# Side-chain replacements in an antibody Fv against an NlpC/P60 domain-containing protein

The target is an NlpC/P60 domain-containing protein from Alphaproteobacteria: MTGRCCLSEEDCMSSINTHVLTLAEGWIGTPYRHQASTKGVGCDCLGLVRGIWRELYGQEPEVTPAYAPDWAERSGEDRLIEAAGRHFTLIDSLGEALPGDLLVFRFRAHYAAKHLGLLAADQHFIHAYEQAAVVRSALVPAWQRRVAGVYRFPEK

The starting heavy (HC) and light (LC) chains, each numbered sequentially, are: VH: QVQLVQSGAEVKKPGSSVKVSCKASGYTFTDYYMNWVRQAPGQGLEWMGWITPESGLTYYNPKFKGRVTITADKSTSTAYMELSSLRSEDTAVYYCARGDVDRQADYWGQGTTVTVSS VL: DIVMTQSPDSLAVSLGERATINCRSSQSLLQSNGTNAVEWYQQKPGQPPKLLIYKASTRFSGVPDRFSGSGSGTDFTLTISSLQAEDVAVYYCFHDKSSPTTFGGGTKVEIK

Here is the predicted structure of the unmutated complex.
């Protein structure tokens, strides 16, 4: 890091990343519900990201069809990675990720990605945890090893 | 018969670079991640970083900030670690080690001795 | 960074006797899923390390029953219930709780 995180001269994070993180924190506690995307009422992992996108840009990046809870694996396509590539900026290294960046997870290295979260401060991430709610979890090495891609929200 | 075979020993001058290879066999290379770990003479083990060969995504120990580059070639099932701006304290045995989501390093290469003469 | 402190630095044990190696972490290694992010490695002279134990107490494939891991939170133990000649090695604990992942300083086990 060439900048100084705590100094006013140069921010360590982009303004879009700070905004994303603030919005994501507002979703904490939203119950998990498949295909939902309503703050405080229900969302799944994709619904969290869709909700943040709507709050940032006023509309969703694309229409999301109905899907089963294991939708990414059932298709055999890497739909999450493909969608992220269409709408977000790729970050090449996890060590270069900043709070507010989108994390795309796989549970096995060669399988389609099936989970999403937003990187937070102190090596944590915010995600909609199945059978629970939007929570802040530690991004422990086991989770880090599941990261299949790191993406940054585009500037407005 | 998981096997990780590393390139041979190297003697380097301070300020130069070294690139160590690690050829994997006996498993599907892209199903696992690859660590690099080093051990200075008479010292303990120090983690350097990892790569997920399928995506190319890396993570580096900040101690090596900007000096280490880890890559993988899926077509040859080979991982590489390059350490630049070598110093005498970089004299060590360098290991590659395969890992998965539950275990950091279940199988290790034989090690590559890098000697940096002062 | 989480510091892993091993004790003792070296240990001499008679063949067939129990060897006990301790590892203390500067922070809790207990994860939200109830497992501890601790691994144990064995390194024999002139050889690369080998994985013995992961998740604090799970033996890796092919590891003899005489090796066991225990503990939770910040205090962990590797036990060799009946030391064999082939167990002469340096043993390292390792945490997988946060990045960077770090090793303990090692414990050298020798035959008395």
């Amino acid at each position: 890091m060439t900048g100084r995180c705590c100094l006013s001269e140069e921010d360590c994070m982009s303004s879009i990343n700070t905004h994303v993180l603030t919005l994501a924190e507002g979703w904490i506690g939203t119950p998990y519900r498949h295909q939902a995307s309503t703050k405080g009422v229900g969302c799944d992992c994709l619904g969290l990201v869709r909700g943040i996108w709507r709050e940032l840009y006023g509309q969703e990046p694309e229409v999301t069809p109905a899907y089963a809870p294991d939708w990414a694996e059932r298709s055999g396509e890497d739909r999450l990675i493909e969608a992220a590539g269409r709408h977000f900026t790729l970050i090449d290294s996890l060590g270069e990720a900043l709070p507010g960046d989108l994390l795309v997870f796989r549970f096995r290295a060669h399988y389609a990605a099936k989970h999403l979260g937003l990187l937070a401060a102190d090596q944590h991430f915010i995600h909609a945890y199945e059978q629970a709610a939007v929570v802040r979890s530690a991004l422990v090495p086991a989770w880090q090893r599941r990261v299949a891609g790191v993406y940054r929200f585009p500037e407005k | 018969q998981v096997q990780l075979v590393q390139s041979g020993a190297e003697v380097k001058k301070p300020g130069s670079s070294v690139k160590v290879s690690c050829k994997a066999s006996g498993y599907t290379f892209t199903d696992y991640y690859m660590n690099w770990v080093r051990q200075a003479p008479g010292q303990g083990l120090e983690w350097m970083g990892w790569i997920t060969p399928e995506s190319g995504l890396t993570y580096y120990n900040p101690k090596f900030k900007g000096r280490v580059t880890i890559t993988a070639d899926k077509s040859t099932s080979t991982a590489y670690m390059e350490l630049s701006s070598l110093r005498s304290e970089d004299t060590a045995v360098y290991y590659c080690a395969r890992g998965d989501v539950d275990r950091q390093a279940d199988y290790w290469g034989q090690g590559t001795t890098v000697t940096v003469s002062s | 960074d989480i510091v892993m402190t091993q004790s003792p630095d070296s240990l001499a044990v008679s063949l067939g006797e129990r060897a006990t190696i301790n590892c203390r972490s500067s922070q809790s290694l207990l994860q939200s899923n109830g497992t501890n992010a601790v691994e144990w490695y064995q390194q024999k002279p002139g050889q690369p390390p080998k994985l013995l134990i992961y998740k604090a107490s799970t033996r890796f494939s092919g590891v003899p029953d005489r090796f066991s891991g225990s503990g939770s939170g910040t205090d962990f133990t590797l036990t060799i219930s009946s030391l064999q000649a082939e167990d002469v090695a340096v043993y390292y604990c390792f945490h997988d709780k946060s990045s960077p992942t770090t090793f303990g300083g090692g414990t050298k086990v020798e035959i008395k």

All structures and binding changes described here are computed predictions, not experimental observations.

## Round 1: HC Thr52 to Asn, HC Val101 to Thr, LC Thr58 to Asn

Together these replacements are predicted to strengthen binding greatly, and the design becomes the incumbent. In CDR-H3, HC Thr101 keeps valine's packing against target Arg146 and adds a backbone hydrogen bond to Arg145. HC Asn52 in CDR-H2 only grazes the target, and LC position 58 makes no steady contact with either side chain. HC Tyr33 and Ser55 gain hydrogen bonds to the target's main chain. A better polar fit may explain the gain, though no single replacement can be credited.

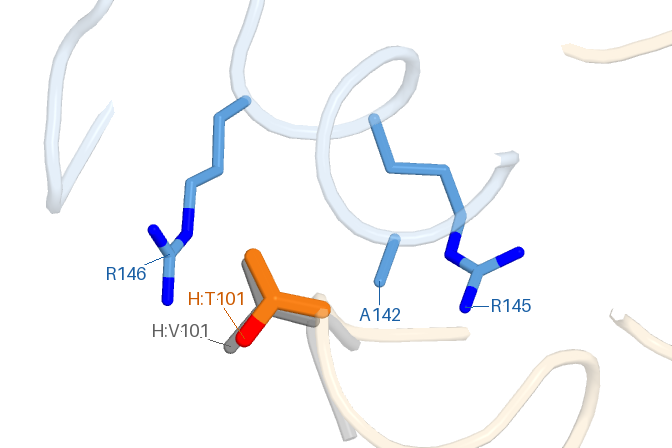
HC Val101 to Thr beside target Arg145 and Arg146, with the old side chain gray, the new one orange and target residues blue. The close-ups each come from a single predicted structure, whose polar contacts are dashed; some don't hold up in repeat predictions, and the text doesn't count them.

## Round 2: HC Gly56 to Thr, HC Leu57 to Ile, HC Thr58 to Ser

The calculation disfavors this trio. In the incumbent's CDR-H2, Leu57 packs against target Ser93, Val147 and Val150, while Thr58 hydrogen-bonds to Ser93 and pairs with the Leu94 backbone. Ile57 and Ser58 make only glancing contacts, as position 56 does before and after. Even chemically conservative changes appear able to unseat this loop.

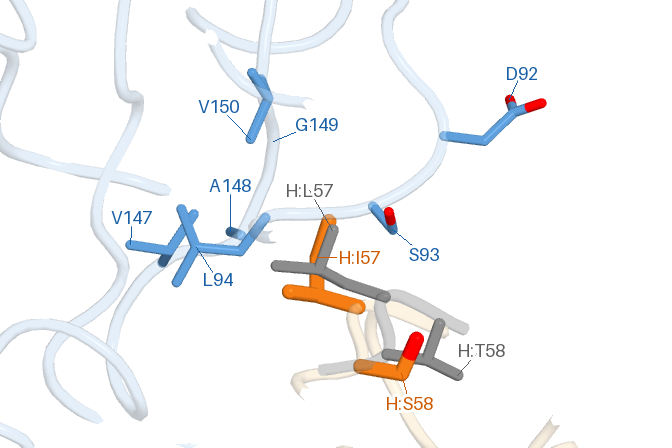
HC Leu57 to Ile and Thr58 to Ser near target Ser93, Leu94, Val147 and Val150.

## Round 3: HC Gln104 to Phe

This replacement is favored by the calculation and carries forward. The CDR-H3 glutamine hydrogen-bonds to target Arg145, whereas phenylalanine merely brushes it. HC Tyr33 shifts its hydrogen bonding from the target's main chain to the Arg145 side chain. The contacts do not explain the gain, but the glutamine's bond is evidently dispensable.

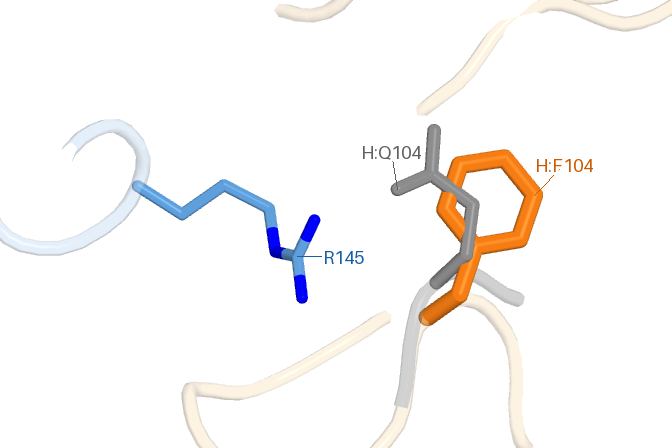
HC Gln104 to Phe beside target Arg145.

## Round 4: HC Tyr33 to Trp, LC Thr101 to Ile

The pair is predicted to weaken binding. HC Trp33 in CDR-H1 still packs against target Arg145 but loses tyrosine's hydrogen bond to it. LC Ile101 rests on target Pro141 just as threonine does. The missing hydroxyl at HC position 33 is the likelier cause, although neither change is tested alone.

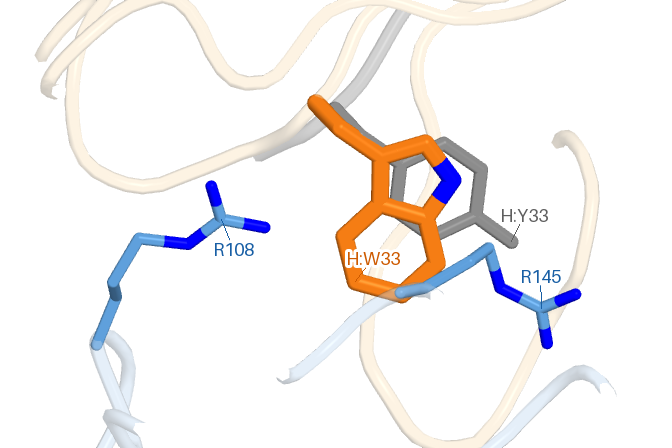
HC Tyr33 to Trp with target Arg108 and Arg145.

## Round 5: HC Trp50 to Gln, HC Phe104 to Trp

The calculation strongly disfavors this combination and yields no reliable binding arrangement, so the new contacts cannot be read. The incumbent's Trp50, in CDR-H2, lies against target Leu94, Gln144 and Arg145, a span glutamine would struggle to cover. Extra bulk at position 104 could also contribute.

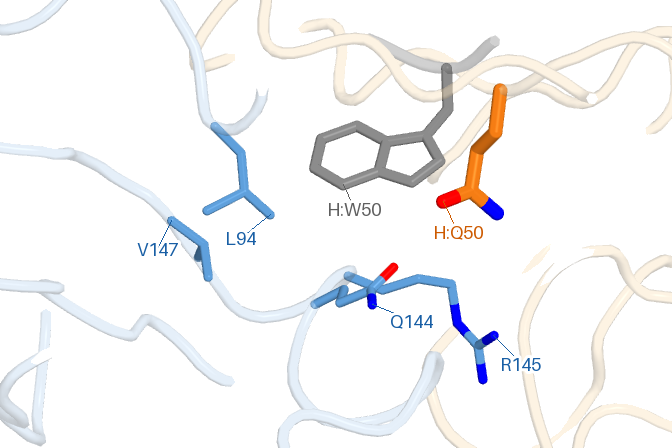
HC Trp50 to Gln among target Leu94, Gln144, Arg145 and Val147.

## Round 6: HC Tyr59 to Gln

On its own, this replacement is predicted to weaken binding sharply. The CDR-H2 tyrosine packs against target Leu94, Gly95 and Gln144. Glutamine keeps the Leu94 contact and hydrogen-bonds to Gln144, but it leaves Gly95, and LC Ser99 loses its own bond to Gln144. Glycine leaves its backbone exposed to a flat ring, and a flexible amide seems a poor substitute.

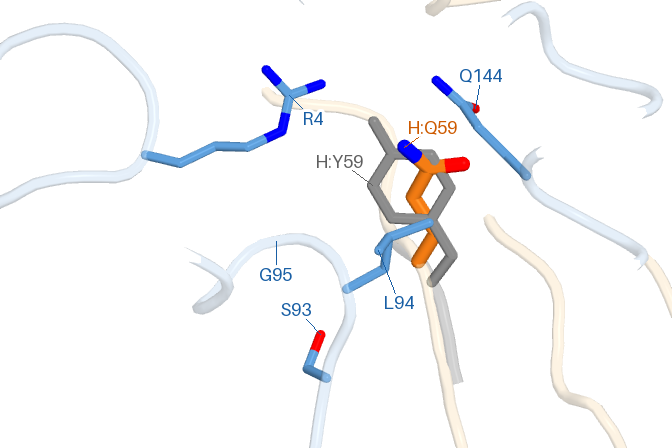
HC Tyr59 to Gln near target Leu94, Gly95 and Gln144.

## Round 7: HC Leu57 to Tyr, HC Tyr59 to Leu, LC Gln31 to Val

This set is heavily disfavored by the calculation. HC Tyr57 packs broadly and hydrogen-bonds to the backbone of target Ile91 and Val150, yet HC Thr58 loses its bonds to Ser93. HC Leu59 only skims Gln144, suggesting that hydrophobicity alone cannot replace the ring. LC position 31 stays marginal to target Val140.

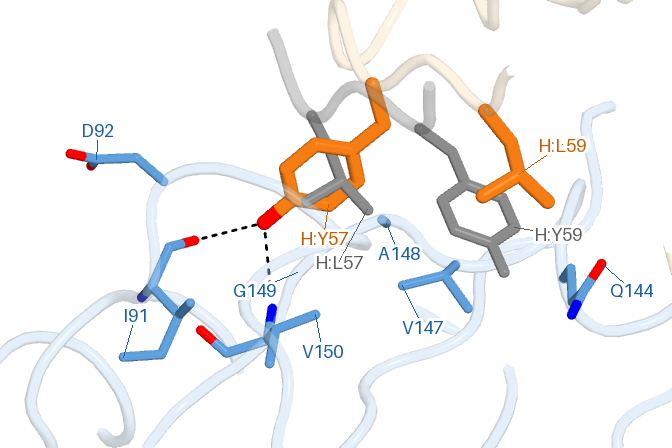
HC Leu57 to Tyr and Tyr59 to Leu near target Ile91, Gln144 and Val150.

## Round 8: HC Met34 to Ala

Predicted binding is essentially unchanged, and the incumbent stays. Neither side chain at this CDR-H1 position steadily touches the target. Neighboring HC Tyr33 switches back to bonding the main chain of target Arg145 and Arg146, so its two arrangements may be about equivalent.

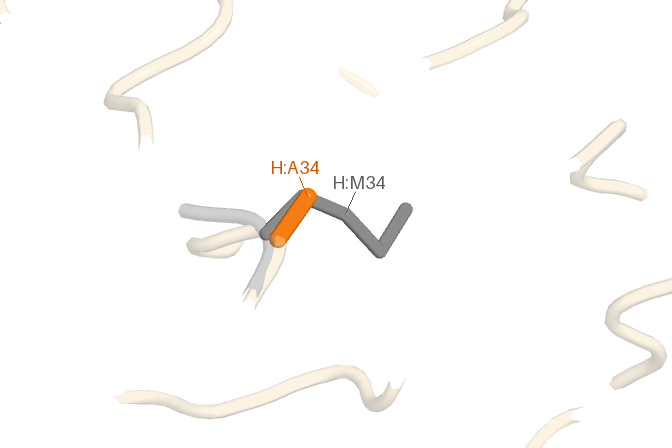
HC Met34 to Ala, with no target residue close enough to draw.

## Round 9: HC Asp31 to Asn, HC Thr101 to Ile

The calculation is indifferent to this pair, and it is not retained. Asn31 in CDR-H1 turns a glancing contact with target Arg108 into a backbone hydrogen bond. Ile101 preserves the packing on target Arg146 and bonds to Arg145 through its backbone, which suggests that a beta-branched shape matters more here than a hydroxyl.

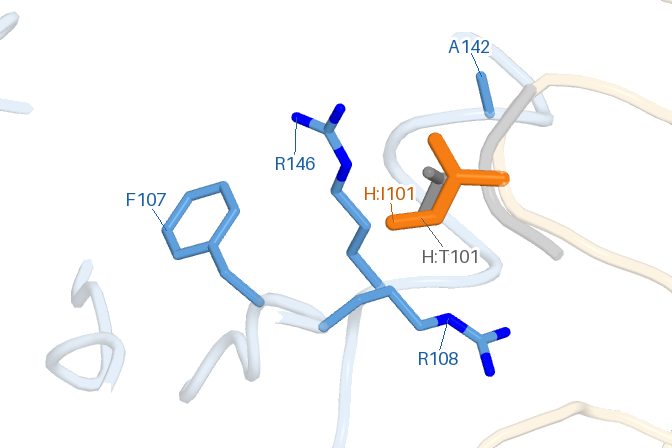
HC Thr101 to Ile near target Arg108, Ala142 and Arg146.

## Round 10: HC Tyr33 to Arg, LC Thr35 to Ile

These replacements are predicted to strengthen binding, and both enter the incumbent. HC Arg33 packs against target Arg145 and hydrogen-bonds to its backbone. Despite their like charges, arginines can lie alongside each other while one donates to a carbonyl. HC Tyr32 also gains a hydrogen bond to target Arg108, HC Asn52 to the Val147 backbone, and HC Asp100 to Arg145. LC position 35 remains without steady contact, so Arg33 is the more plausible contributor, though it is not isolated.

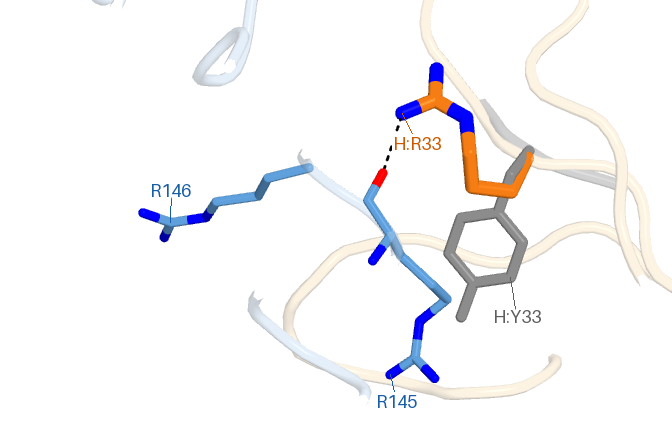
HC Tyr33 to Arg beside target Arg145 and Arg146.

## Round 11: HC Phe104 to Asp, LC Asp96 to Ile

A large loss of binding is predicted for this exchange. It moves the salt bridge with target Arg145 from LC Asp96 in CDR-L3 to HC Asp104, leaving Ile96 in faint contact. HC Arg33 now sits close to Arg145's positive charge, and HC Trp50 no longer packs on that residue. The position of the countercharge seems to matter, though losing phenylalanine may also hurt.

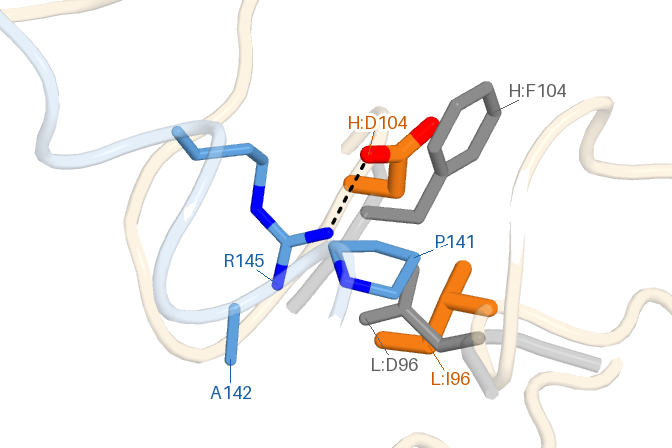
LC Asp96 to Ile and HC Phe104 to Asp around target Pro141 and Arg145.

## Round 12: HC Thr58 to Asn, HC Arg103 to Tyr, LC Asp96 to Ser

The combination is disfavored by the calculation. HC Asn58 preserves threonine's hydrogen bonds, and HC Tyr103 removes a positive charge near target Arg108. However, LC Ser96 offers Arg145 a neutral hydrogen bond in place of the salt bridge, a plausible cost. HC Tyr32 and Asn52 also lose their bonds to the target.

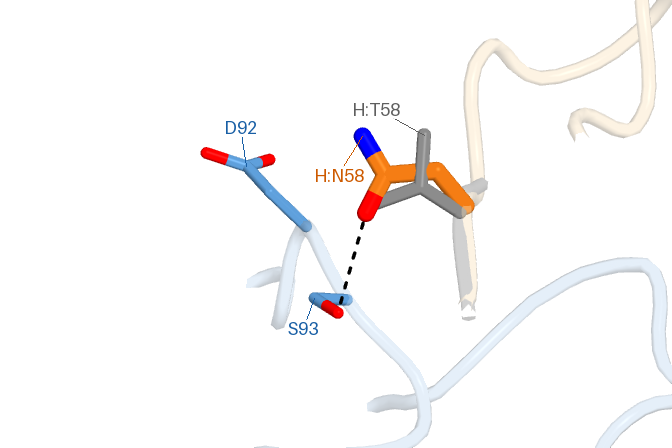
HC Thr58 to Asn beside target Asp92 and Ser93.

## Round 13: LC Ser98 to Gln

Binding is predicted to stay about level, leaving the incumbent in place. Both side chains only brush target Pro141, so the longer amide apparently finds no useful partner at this edge of CDR-L3.

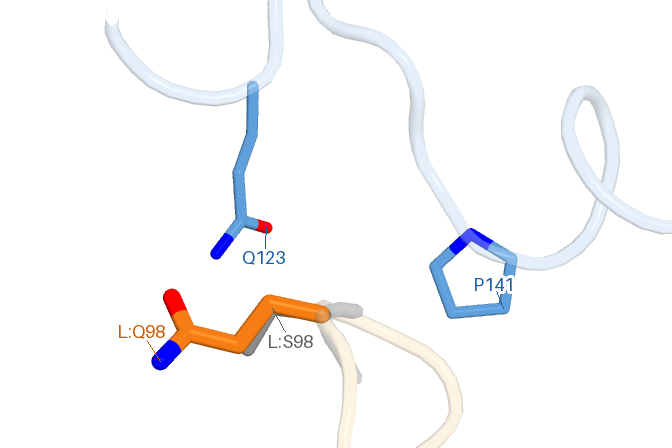
LC Ser98 to Gln near target Gln123 and Pro141.

## Round 14: HC Ser55 to Thr, HC Tyr59 to Asp, HC Phe104 to Ile

These changes are predicted to weaken binding severely. Thr55 keeps serine's packing and hydrogen bond at target Ala148, and Ile104 is as peripheral to Arg145 as phenylalanine. Asp59 retains only target Leu94, and HC Trp50 pulls away from Gln144 and Arg145. As in rounds 6 and 7, the lost ring is the leading suspect.

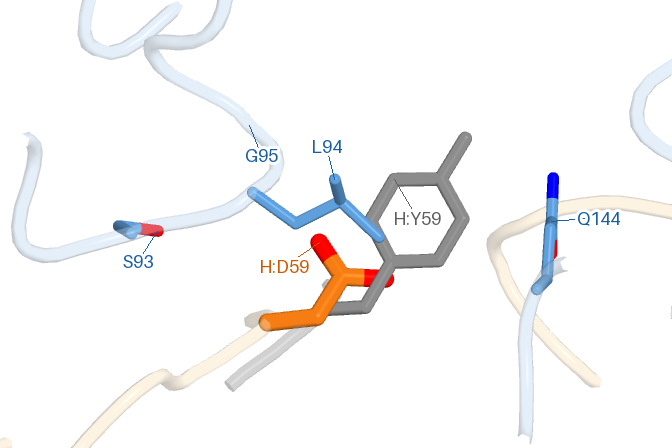
HC Tyr59 to Asp near target Leu94, Gly95 and Gln144.

## Round 15: HC Ser55 to Leu, HC Asp100 to Tyr, HC Arg103 to Ala

The calculation disfavors these replacements. Leu55 reaches target Ile81 but cannot make serine's hydrogen bond to the Ala148 backbone. Tyr100 gives up aspartate's salt bridge with target Arg108 and its backbone bond to Arg145. Ala103 removes the like charge near Arg108, but any relief appears too small to offset those losses.

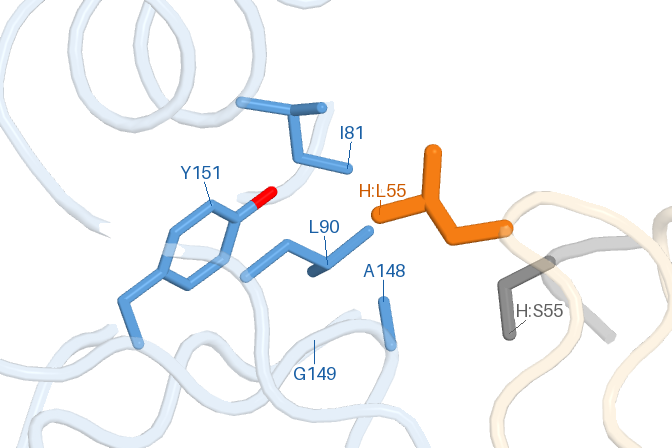
HC Ser55 to Leu near target Ile81 and Ala148.

## The final design and what the target wants

The best design is the incumbent from round 10: VH: QVQLVQSGAEVKKPGSSVKVSCKASGYTFTDYRMNWVRQAPGQGLEWMGWINPESGLTYYNPKFKGRVTITADKSTSTAYMELSSLRSEDTAVYYCARGDTDRFADYWGQGTTVTVSS VL: DIVMTQSPDSLAVSLGERATINCRSSQSLLQSNGINAVEWYQQKPGQPPKLLIYKASNRFSGVPDRFSGSGSGTDFTLTISSLQAEDVAVYYCFHDKSSPTTFGGGTKVEIK

It carries HC Tyr33 to Arg, Thr52 to Asn, Val101 to Thr and Gln104 to Phe, plus LC Thr35 to Ile and Thr58 to Asn. Its interface is modelled with confidence, and it is predicted to bind far more strongly than the start.

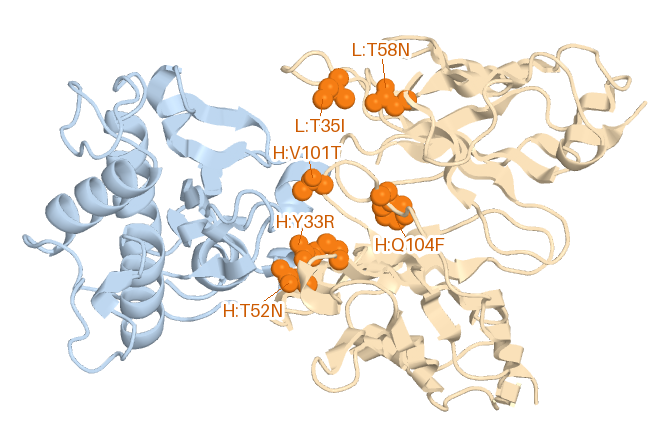
The final complex, with the target pale blue, the binder pale orange and side chains that differ from the start as orange spheres.

The predictions favor broad aromatic cover over target Leu94, Gly95 and Gln144, most clearly from HC Tyr59 and probably from HC Trp50. Beside these, they favor HC Leu57 against target Val147 and Val150, HC Thr58 bonding along Asp92 to Leu94, and small polar residues at HC 52 and 55 to meet the backbone of Val147 and Ala148.

The target's arginines appear to want well-placed carboxylates: LC Asp96 for Arg145, HC Asp100 for Arg108 and, though never varied, HC Glu54 for Arg106. Around Arg145 and Arg146, the calculation prefers a residue that both packs and hydrogen-bonds at HC 33, a beta-branched one at HC 101, and phenylalanine over glutamine at HC 104.

The changes to avoid, on these predictions, are removing the CDR-H2 rings, disturbing that loop's backbone pairing, and neutralizing or relocating the salt bridges. Most of these preferences are inferred from combined replacements, and the one for HC Tyr59 is the best supported.